# Mutating a nanobody against a Planctomycetota protein

The starting design is a 115-residue nanobody set against a gamma-butyrobetaine hydroxylase-like N-terminal domain-containing protein from Planctomycetota. All structures here are computed, and every binding outcome is inferred from them rather than measured.

Target: MKTPANIRVHKDDGILELVWADDDVSQIPFRAIRQDCRCAACVDEFTGRQVLDKESVPETIAPEDVSLTGNYALKIRWSDSHDSGLFTWDHLRSIADRLGESASAT

Starting binder: QVQLQESGGGLVQAGGSLRLSCAVSGITASKVPNYWYRQAPGKQRELVAIIFRDGNTLYADSAKGRFTISRDNTKNTVYLQMDNLKPEDTAVYYCNARRGYDEYWGQGTQVTVSS

Predicted structure:
Amino acid sequence: MKTPANIRVHKDDGILELVWADDDVSQIPFRAIRQDCRCAACVDEFTGRQVLDKESVPETIAPEDVSLTGNYALKIRWSDSHDSGLFTWDHLRSIADRLGESASAT
Amino acid sequence: QVQLQESGGGLVQAGGSLRLSCAVSGITASKVPNYWYRQAPGKQRELVAIIFRDGNTLYADSAKGRFTISRDNTKNTVYLQMDNLKPEDTAVYYCNARRGYDEYWGQGTQVTVSS
């Protein structure tokens, strides 16, 4: 997945906005991103089950720090002190697709 | 024809600073995301910083707090200000721009940080 053409953190609205190379726009609630974290603290490496209690994620969750890792992912440190979250561009696109009416997964 | 030309590399002592420039022609730099990459000998090329169309920026952890990507739209030029340089920052630095699915690279500029 190519790096998006634009990315904006809308802290007031609680959303991450991405404009993809094909000009599609995704707006993803921060909470939806945090709830879908795939790190070893959130997903059991042996069973593949999500161990994160999604309801424990605050409504007010927000990124405190965002950085690049590798060539294809964001590293996000969250306001709940969770800092092991890596989110590839493909992963972010899949979250957006599951939330939107334009995605066949819904 | 799109061309990207890096300049400003050189030899610097640890703790020093350099400013790299990427002169962009053939496209408007402010209408596309712009990137700085680096590649040390024997290592994979790694992404260091992005400046997006709206001016938002992202950095790799290794660069955060020390490097600043910026763009001067009147000069169609992208910069990388590198402060508090360390020997591990030694690499060839490349600027890159992407327009849709097209990708454009400069030829690179050597940065060498001595201890």
């Amino acid at each position: 997945m190519k790096t998006p053409a634009n990315i904006r953190v809308h802290k007031d609205d609680g959303i991450l906005e991405l404009v993809w190379a094909d000009d599609d726009v995704s707006q993803i609630p921060f909470r939806a991103i945090r709830q879908d974290c795939r790190c070893a603290a959130c997903v059991d490496e042996f069973t593949g089950r999500q161990v994160l209690d999604k309801e424990s994620v605050p409504e007010t969750i927000a990124p405190e720090d965002v950085s690049l890792t590798g060539n294809y992912a964001l590293k996000i440190r969250w306001s709940d002190s969770h800092d092991s979250g890596l989110f590839t561009w493909d992963h972010l696109r899949s979250i957006a697709d599951r939330l939107g009416e334009s995605a066949s997964a819904t | 024809q799109v061309q990207l030309q890096e300049s400003g590399g050189g030899l610097v002592q640890a703790g020093g600073s350099l400013r790299l420039s990427c002169a962009v022609s053939g496209i408007t730099a402010s209408k596309v995301p712009n990137y700085w990459y680096r590649q040390a000998p024997g290592k994979q090329r790694e992404l260091v910083a992005i400046i997006f169309r709206d001016g938002n920026t992202l950095y790799a952890d290794s660069a955060k707090g020390r490097f600043t990507i910026s763009r001067d739209n009147t000069k169609n030029t992208v910069y990388l200000q590198m402060d508090n340089l360390k020997p591990e920052d030694t690499a060839v630095y490349y600027c890159n721009a992407r327009r849709g699915y097209d990708e454009y690279w400069g030829q690179g500029t050597q940065v060498t940080v001595s201890s």

Numbering runs sequentially along each chain, without an antibody scheme. The binder covers two stretches of the target. Along the first, Lys2 to Arg8, it places Pro33 and Tyr35 of CDR1, Phe52, Arg53, Asp54 and Asn56 of CDR2, and Arg98 and Tyr101 of CDR3. Along the second, binder Leu47, Ile50 and Leu58 gather around target Leu68, while framework residues Asp61 and Lys64 form salt bridges with target Lys75 and Asp65, respectively.

Each design is made from the best so far, the incumbent, and compared with it.

## Design 1

Binder Pro33 rests on target Ala5, and binder Tyr101 on target Lys2. What comes of mutating Pro33 to Ala and Tyr101 to Gln?

The pair is computed to be unfavorable. No reliable binding arrangement emerges, so the new contacts are unknown. Losing either ring could cost packing, but neither mutation is isolated.

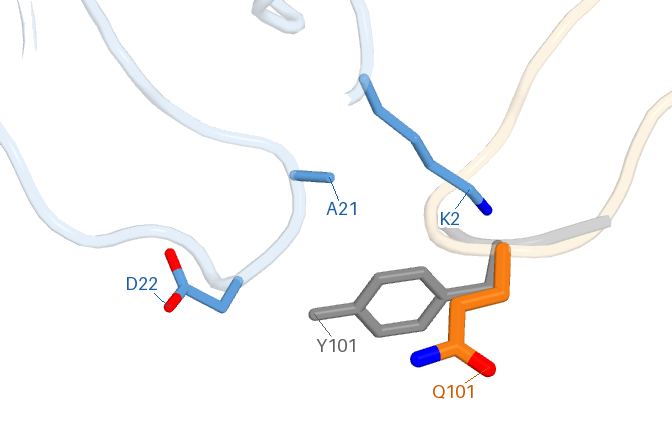
Tyr101 to Gln, laid onto the earlier pose, with the old side chain gray, the new one orange, and target Lys2, Ala21 and Asp22 blue. Here and below, any dashes link polar atoms that lie close in one sampled model; only those that persist from model to model count as bonds in the text.

## Design 2

What if the only mutation is Pro33 to Arg, replacing the ring that touches target Ala5?

It is predicted to be harmful, and the binder cannot be placed with confidence. A long, charged side chain may fit poorly where compact proline sits.

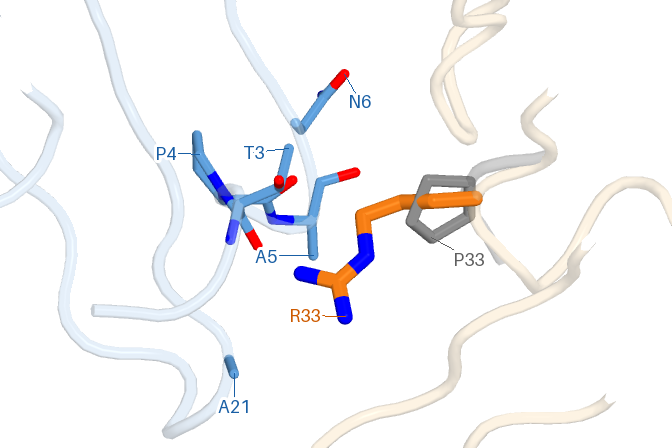
Pro33 to Arg, overlaid on the earlier pose with target Thr3, Pro4, Ala5, Asn6 and Ala21.

## Design 3

Binder Phe52 lies against target Asn6 and Ile7. How does Phe52 to Tyr fare?

The mutation is predicted to be deleterious, leaving the pose uncertain. Tyrosine adds only a hydroxyl, which may lack room or a hydrogen-bond partner beside this strand.

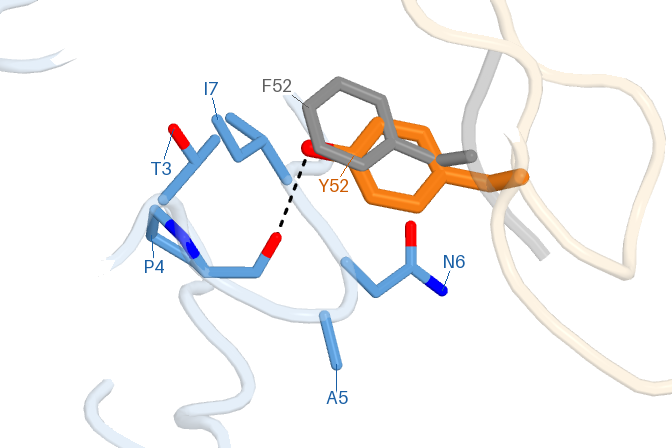
Phe52 to Tyr beside target Thr3 through Ile7.

## Design 4

Binder Asp54 touches target Asn6 and forms a salt bridge with Arg8, while binder Tyr59 pairs backbone to backbone with target Leu68. What do Asp54 to Leu and Tyr59 to Thr do?

Together they are computed to be unfavorable, with no dependable pose. Leucine cannot keep the salt bridge, whereas threonine could keep a backbone bond. That points toward position 54, though the effects cannot be separated.

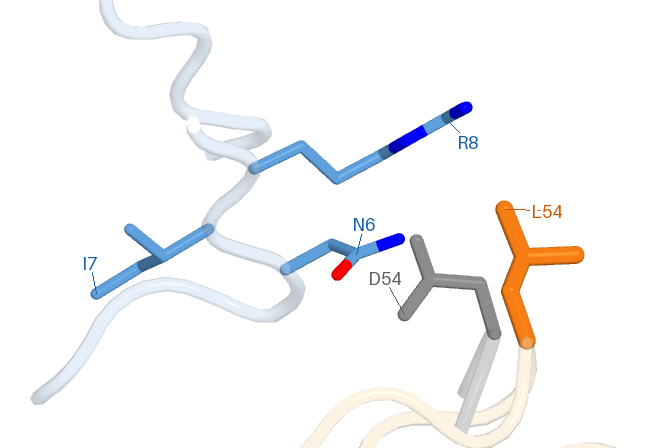
Asp54 to Leu with target Asn6, Ile7 and Arg8.

## Design 5

In CDR2, Ile50 contacts target Leu68. What is the effect of Ile50 to Asp?

This mutation is predicted to be harmful, and the starting design remains the incumbent. The new contacts are unresolved, but burying a charge beside leucine probably costs both hydration and hydrophobic packing.

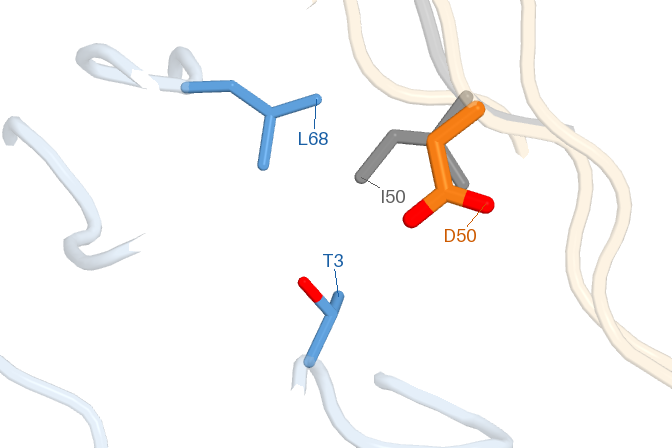
Ile50 to Asp with target Thr3 and Leu68.

## Design 6

Binder Tyr35 leans on Thr3 in the target's N-terminal loop. What follows from Tyr35 to His?

The change is computed to be favorable, and His35 is carried forward. Histidine keeps the packing against Thr3 and adds a hydrogen bond to it. Its smaller ring probably puts a nitrogen where the threonine can use it.

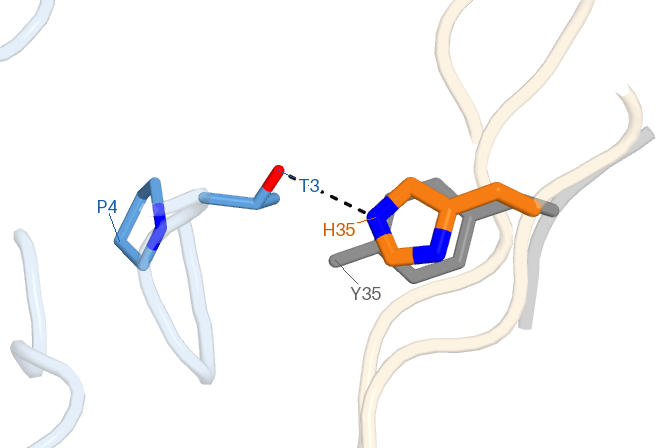
Tyr35 to His with target Thr3 and Pro4.

## Design 7

In the new incumbent, Asp54 touches target Asn6 and hydrogen-bonds to it through the binder's backbone. How does Asp54 to Tyr compare?

It is predicted to be strongly deleterious. No trustworthy pose shows why, but a bulky ring may crowd this part of CDR2 or disturb a backbone shape suited to short polar residues.

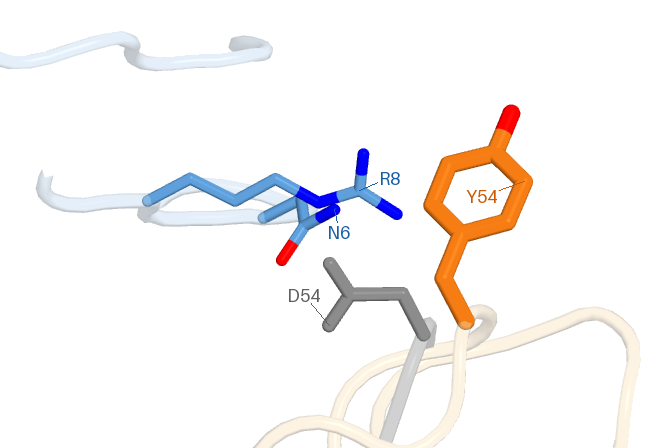
Asp54 to Tyr with target Asn6 and Arg8.

## Design 8

Binder Tyr101 lies against target Lys2. What happens with Tyr101 to Asp?

This is predicted to be beneficial, so Asp101 joins His35 in the incumbent. A salt bridge with Lys2 replaces the aromatic contact, suggesting that an opposite charge suits this lysine better than a ring does.

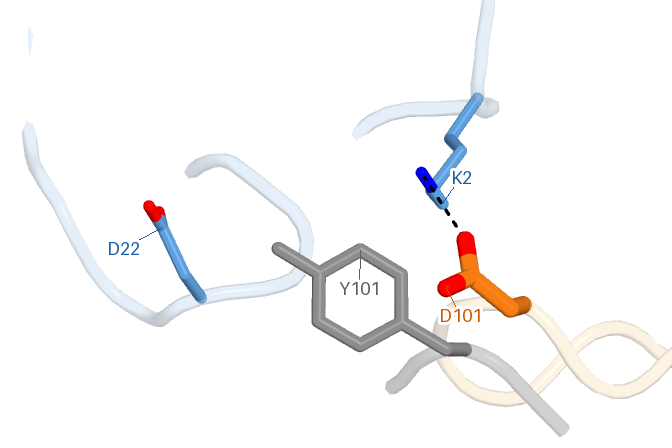
Tyr101 to Asp with target Lys2 and Asp22.

## Design 9

Binder Pro33 now touches target Thr3 and Ala5, and binder Asp101 pairs with target Lys2. What about Pro33 to Gly with Asp101 to Tyr?

The combination is computed to be highly unfavorable, and its placement is uncertain. It reverses the previous gain, and glycine may also loosen CDR1 while removing proline's packing surface. Glycine's own share is not isolated.

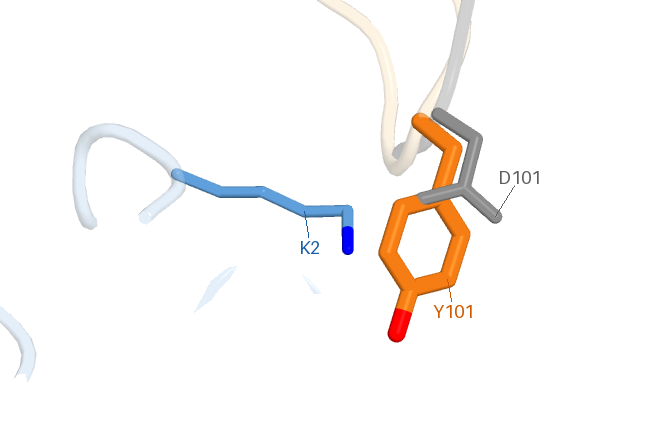
Asp101 to Tyr, overlaid on the earlier pose with target Lys2.

## Design 10

The incumbent's Phe52 spans target Thr3, Pro4, Ala5, Asn6 and Ile7. What does Phe52 to Gln do?

Glutamine is predicted to be very harmful, with no convincing complex. A flexible polar chain probably cannot replace the broad nonpolar face that phenylalanine offers this stretch.

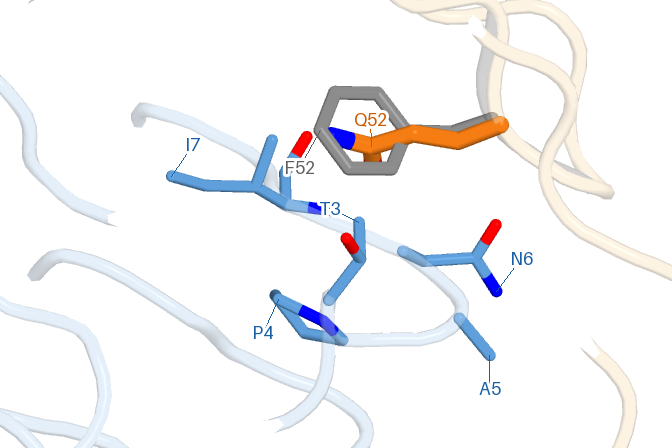
Phe52 to Gln, overlaid on the earlier pose with target Thr3 through Ile7.

## Design 11

Thr28, in CDR1, has no consistent contact with the target. How does Thr28 to Ser turn out?

It is predicted to be neutral, and the incumbent keeps Thr28. Serine makes no lasting contact either, so the missing methyl group probably matters little to the interface.

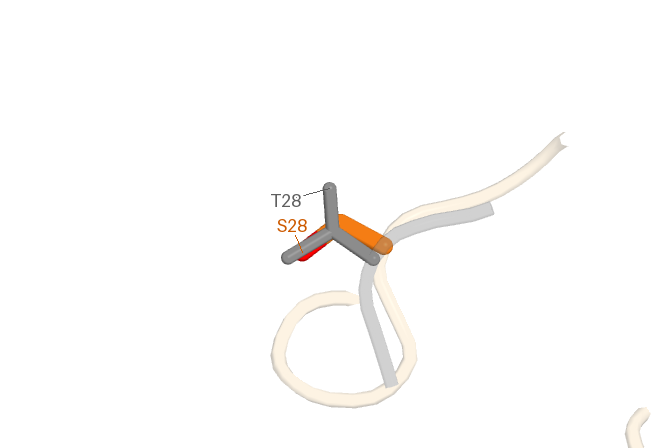
Thr28 to Ser, with no target residue near enough to draw.

## Design 12

Binder Asp54 touches target Asn6, bonds to it through the binder's backbone, and forms a salt bridge with target Arg8. Binder Arg98 now only grazes target Met1 and Lys2. What results from Asp54 to Asn and Arg98 to Leu?

The pair is computed to be highly favorable, and both are carried forward. Asn54 keeps the Asn6 contacts and trades the salt bridge for a hydrogen bond to the backbone of target Ile7. Leu98 settles against target Lys2 and Thr3, while binder Asp101 gives up its salt bridge and instead bonds to Lys2 through its own backbone.

Asparagine's side chain can donate a hydrogen bond, which aspartate's cannot, and leucine may fit beside lysine better than a like-charged arginine. Either or both could explain the gain.

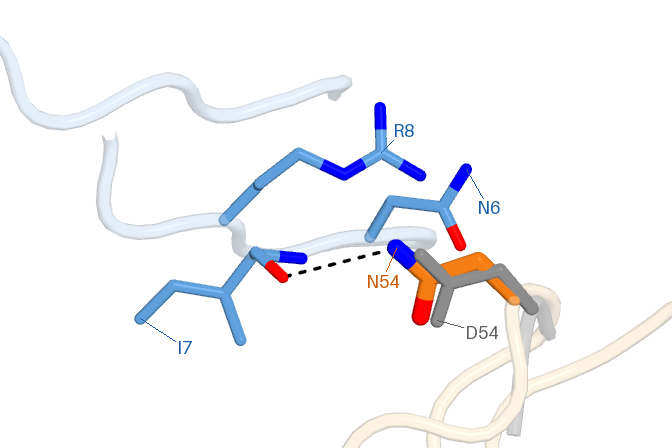
Asp54 to Asn with target Asn6, Ile7 and Arg8.

## Design 13

Binder Leu58 nestles among target Ile7, Val66 and Leu68. What is the outcome of Leu58 to Tyr?

Tyrosine is predicted to be strongly deleterious, and the pose becomes unreliable. This nonpolar patch, where the two target stretches meet, may be too tight for the ring or unsuited to its hydroxyl.

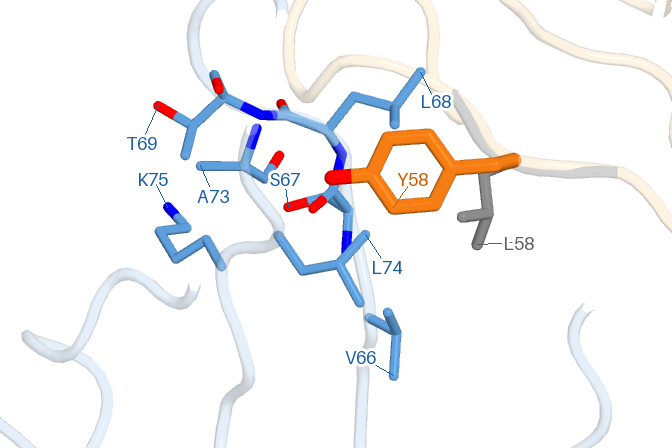
Leu58 to Tyr, overlaid on the earlier pose with target residues including Val66, Ser67, Leu68 and Leu74.

## Design 14

Binder Phe52 still covers target Thr3 through Ile7. How does Phe52 to Tyr behave in the current incumbent?

Here it is predicted to be very harmful, again without a credible pose. The same direction in two backgrounds suggests that the site itself disfavors the hydroxyl, consistent with the result for polar glutamine.

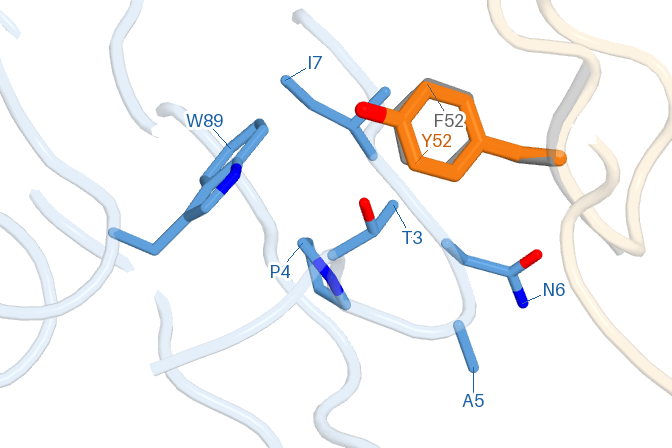
Phe52 to Tyr, overlaid on the earlier pose with target Thr3 through Ile7 and Trp89.

## Design 15

Binder Ile50 touches target Thr3 and Leu68, and binder Tyr59 shares a backbone hydrogen bond with Leu68. What comes of Ile50 to Phe with Tyr59 to Leu?

This design is computed to be highly unfavorable, and its contacts cannot be assigned. Phenylalanine may overfill the space at position 50, but an effect of losing Tyr59 cannot be excluded.

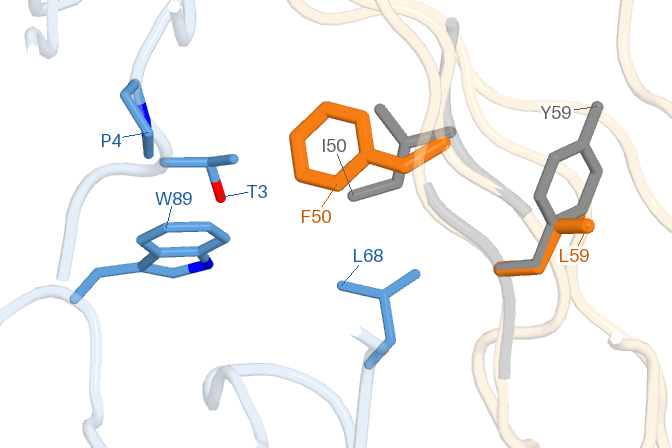
Ile50 to Phe and Tyr59 to Leu with target Thr3, Pro4, Leu68 and Trp89.

## Design 16

Binder Pro33 sits against target Thr3 and Ala5. What does Pro33 to Ile bring?

It is predicted to be deleterious, so proline stays. Isoleucine keeps those contacts and also reaches target Pro4, but binder Lys64 loses its packing against target Ser67. The local contacts do not explain the decline; proline may hold CDR1 in a shape that helps seat the whole binder.

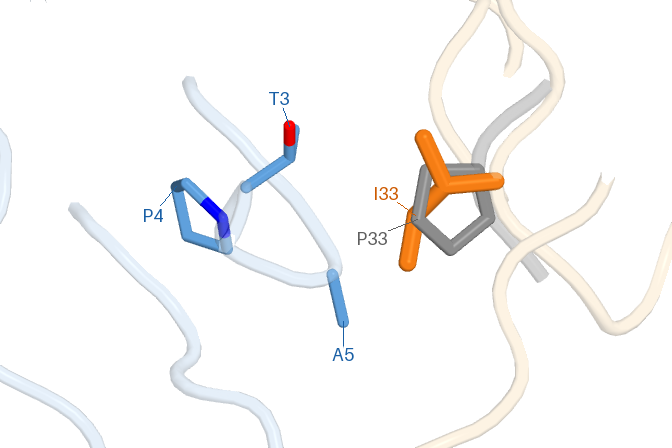
Pro33 to Ile with target Thr3, Pro4 and Ala5.

## What the target wants

Design 12 is the best overall, carrying Tyr35 to His, Asp54 to Asn, Arg98 to Leu and Tyr101 to Asp. It is computed to be far more favorable than the start, with a confidently modelled interface.

Final binder: QVQLQESGGGLVQAGGSLRLSCAVSGITASKVPNHWYRQAPGKQRELVAIIFRNGNTLYADSAKGRFTISRDNTKNTVYLQMDNLKPEDTAVYYCNALRGDDEYWGQGTQVTVSS

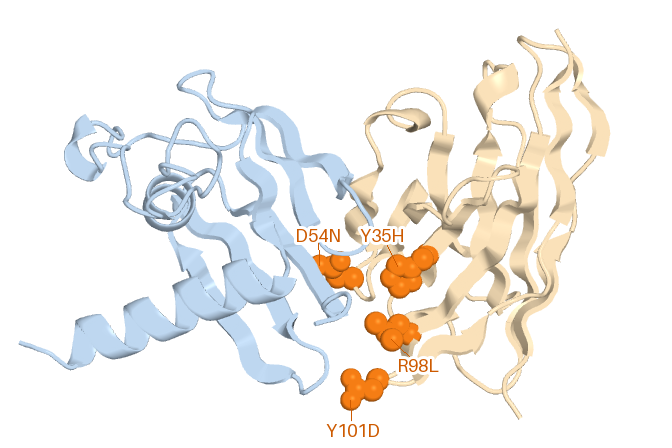
The final complex, with the target pale blue, the binder pale orange, and side chains that differ from the start as orange spheres.

The predictions favor a closely fitted nonpolar center on the binder: Phe52 across target Thr3 to Ile7, Pro33 beside Thr3 and Ala5, and aliphatic Ile50 and Leu58 around target Leu68.

Around that center, they favor modestly sized polar residues: His35 for target Thr3 and Asp101 near target Lys2. Asn54 at the target's Ile7 backbone and Leu98 against its Lys2 and Thr3 are supported as a pair. The modelled interface also retains the binder's Tyr59 backbone bond, Leu47 packing, and Asp61 and Lys64 salt bridges, though none is tested alone.

The predictions argue against replacing Pro33, adding polarity at position 52, putting an acid at 50, or placing tyrosine at 54 or 58. Phenylalanine at 50, leucine at 54 and replacements of Tyr59 are also suspect, but only on the evidence of paired mutations.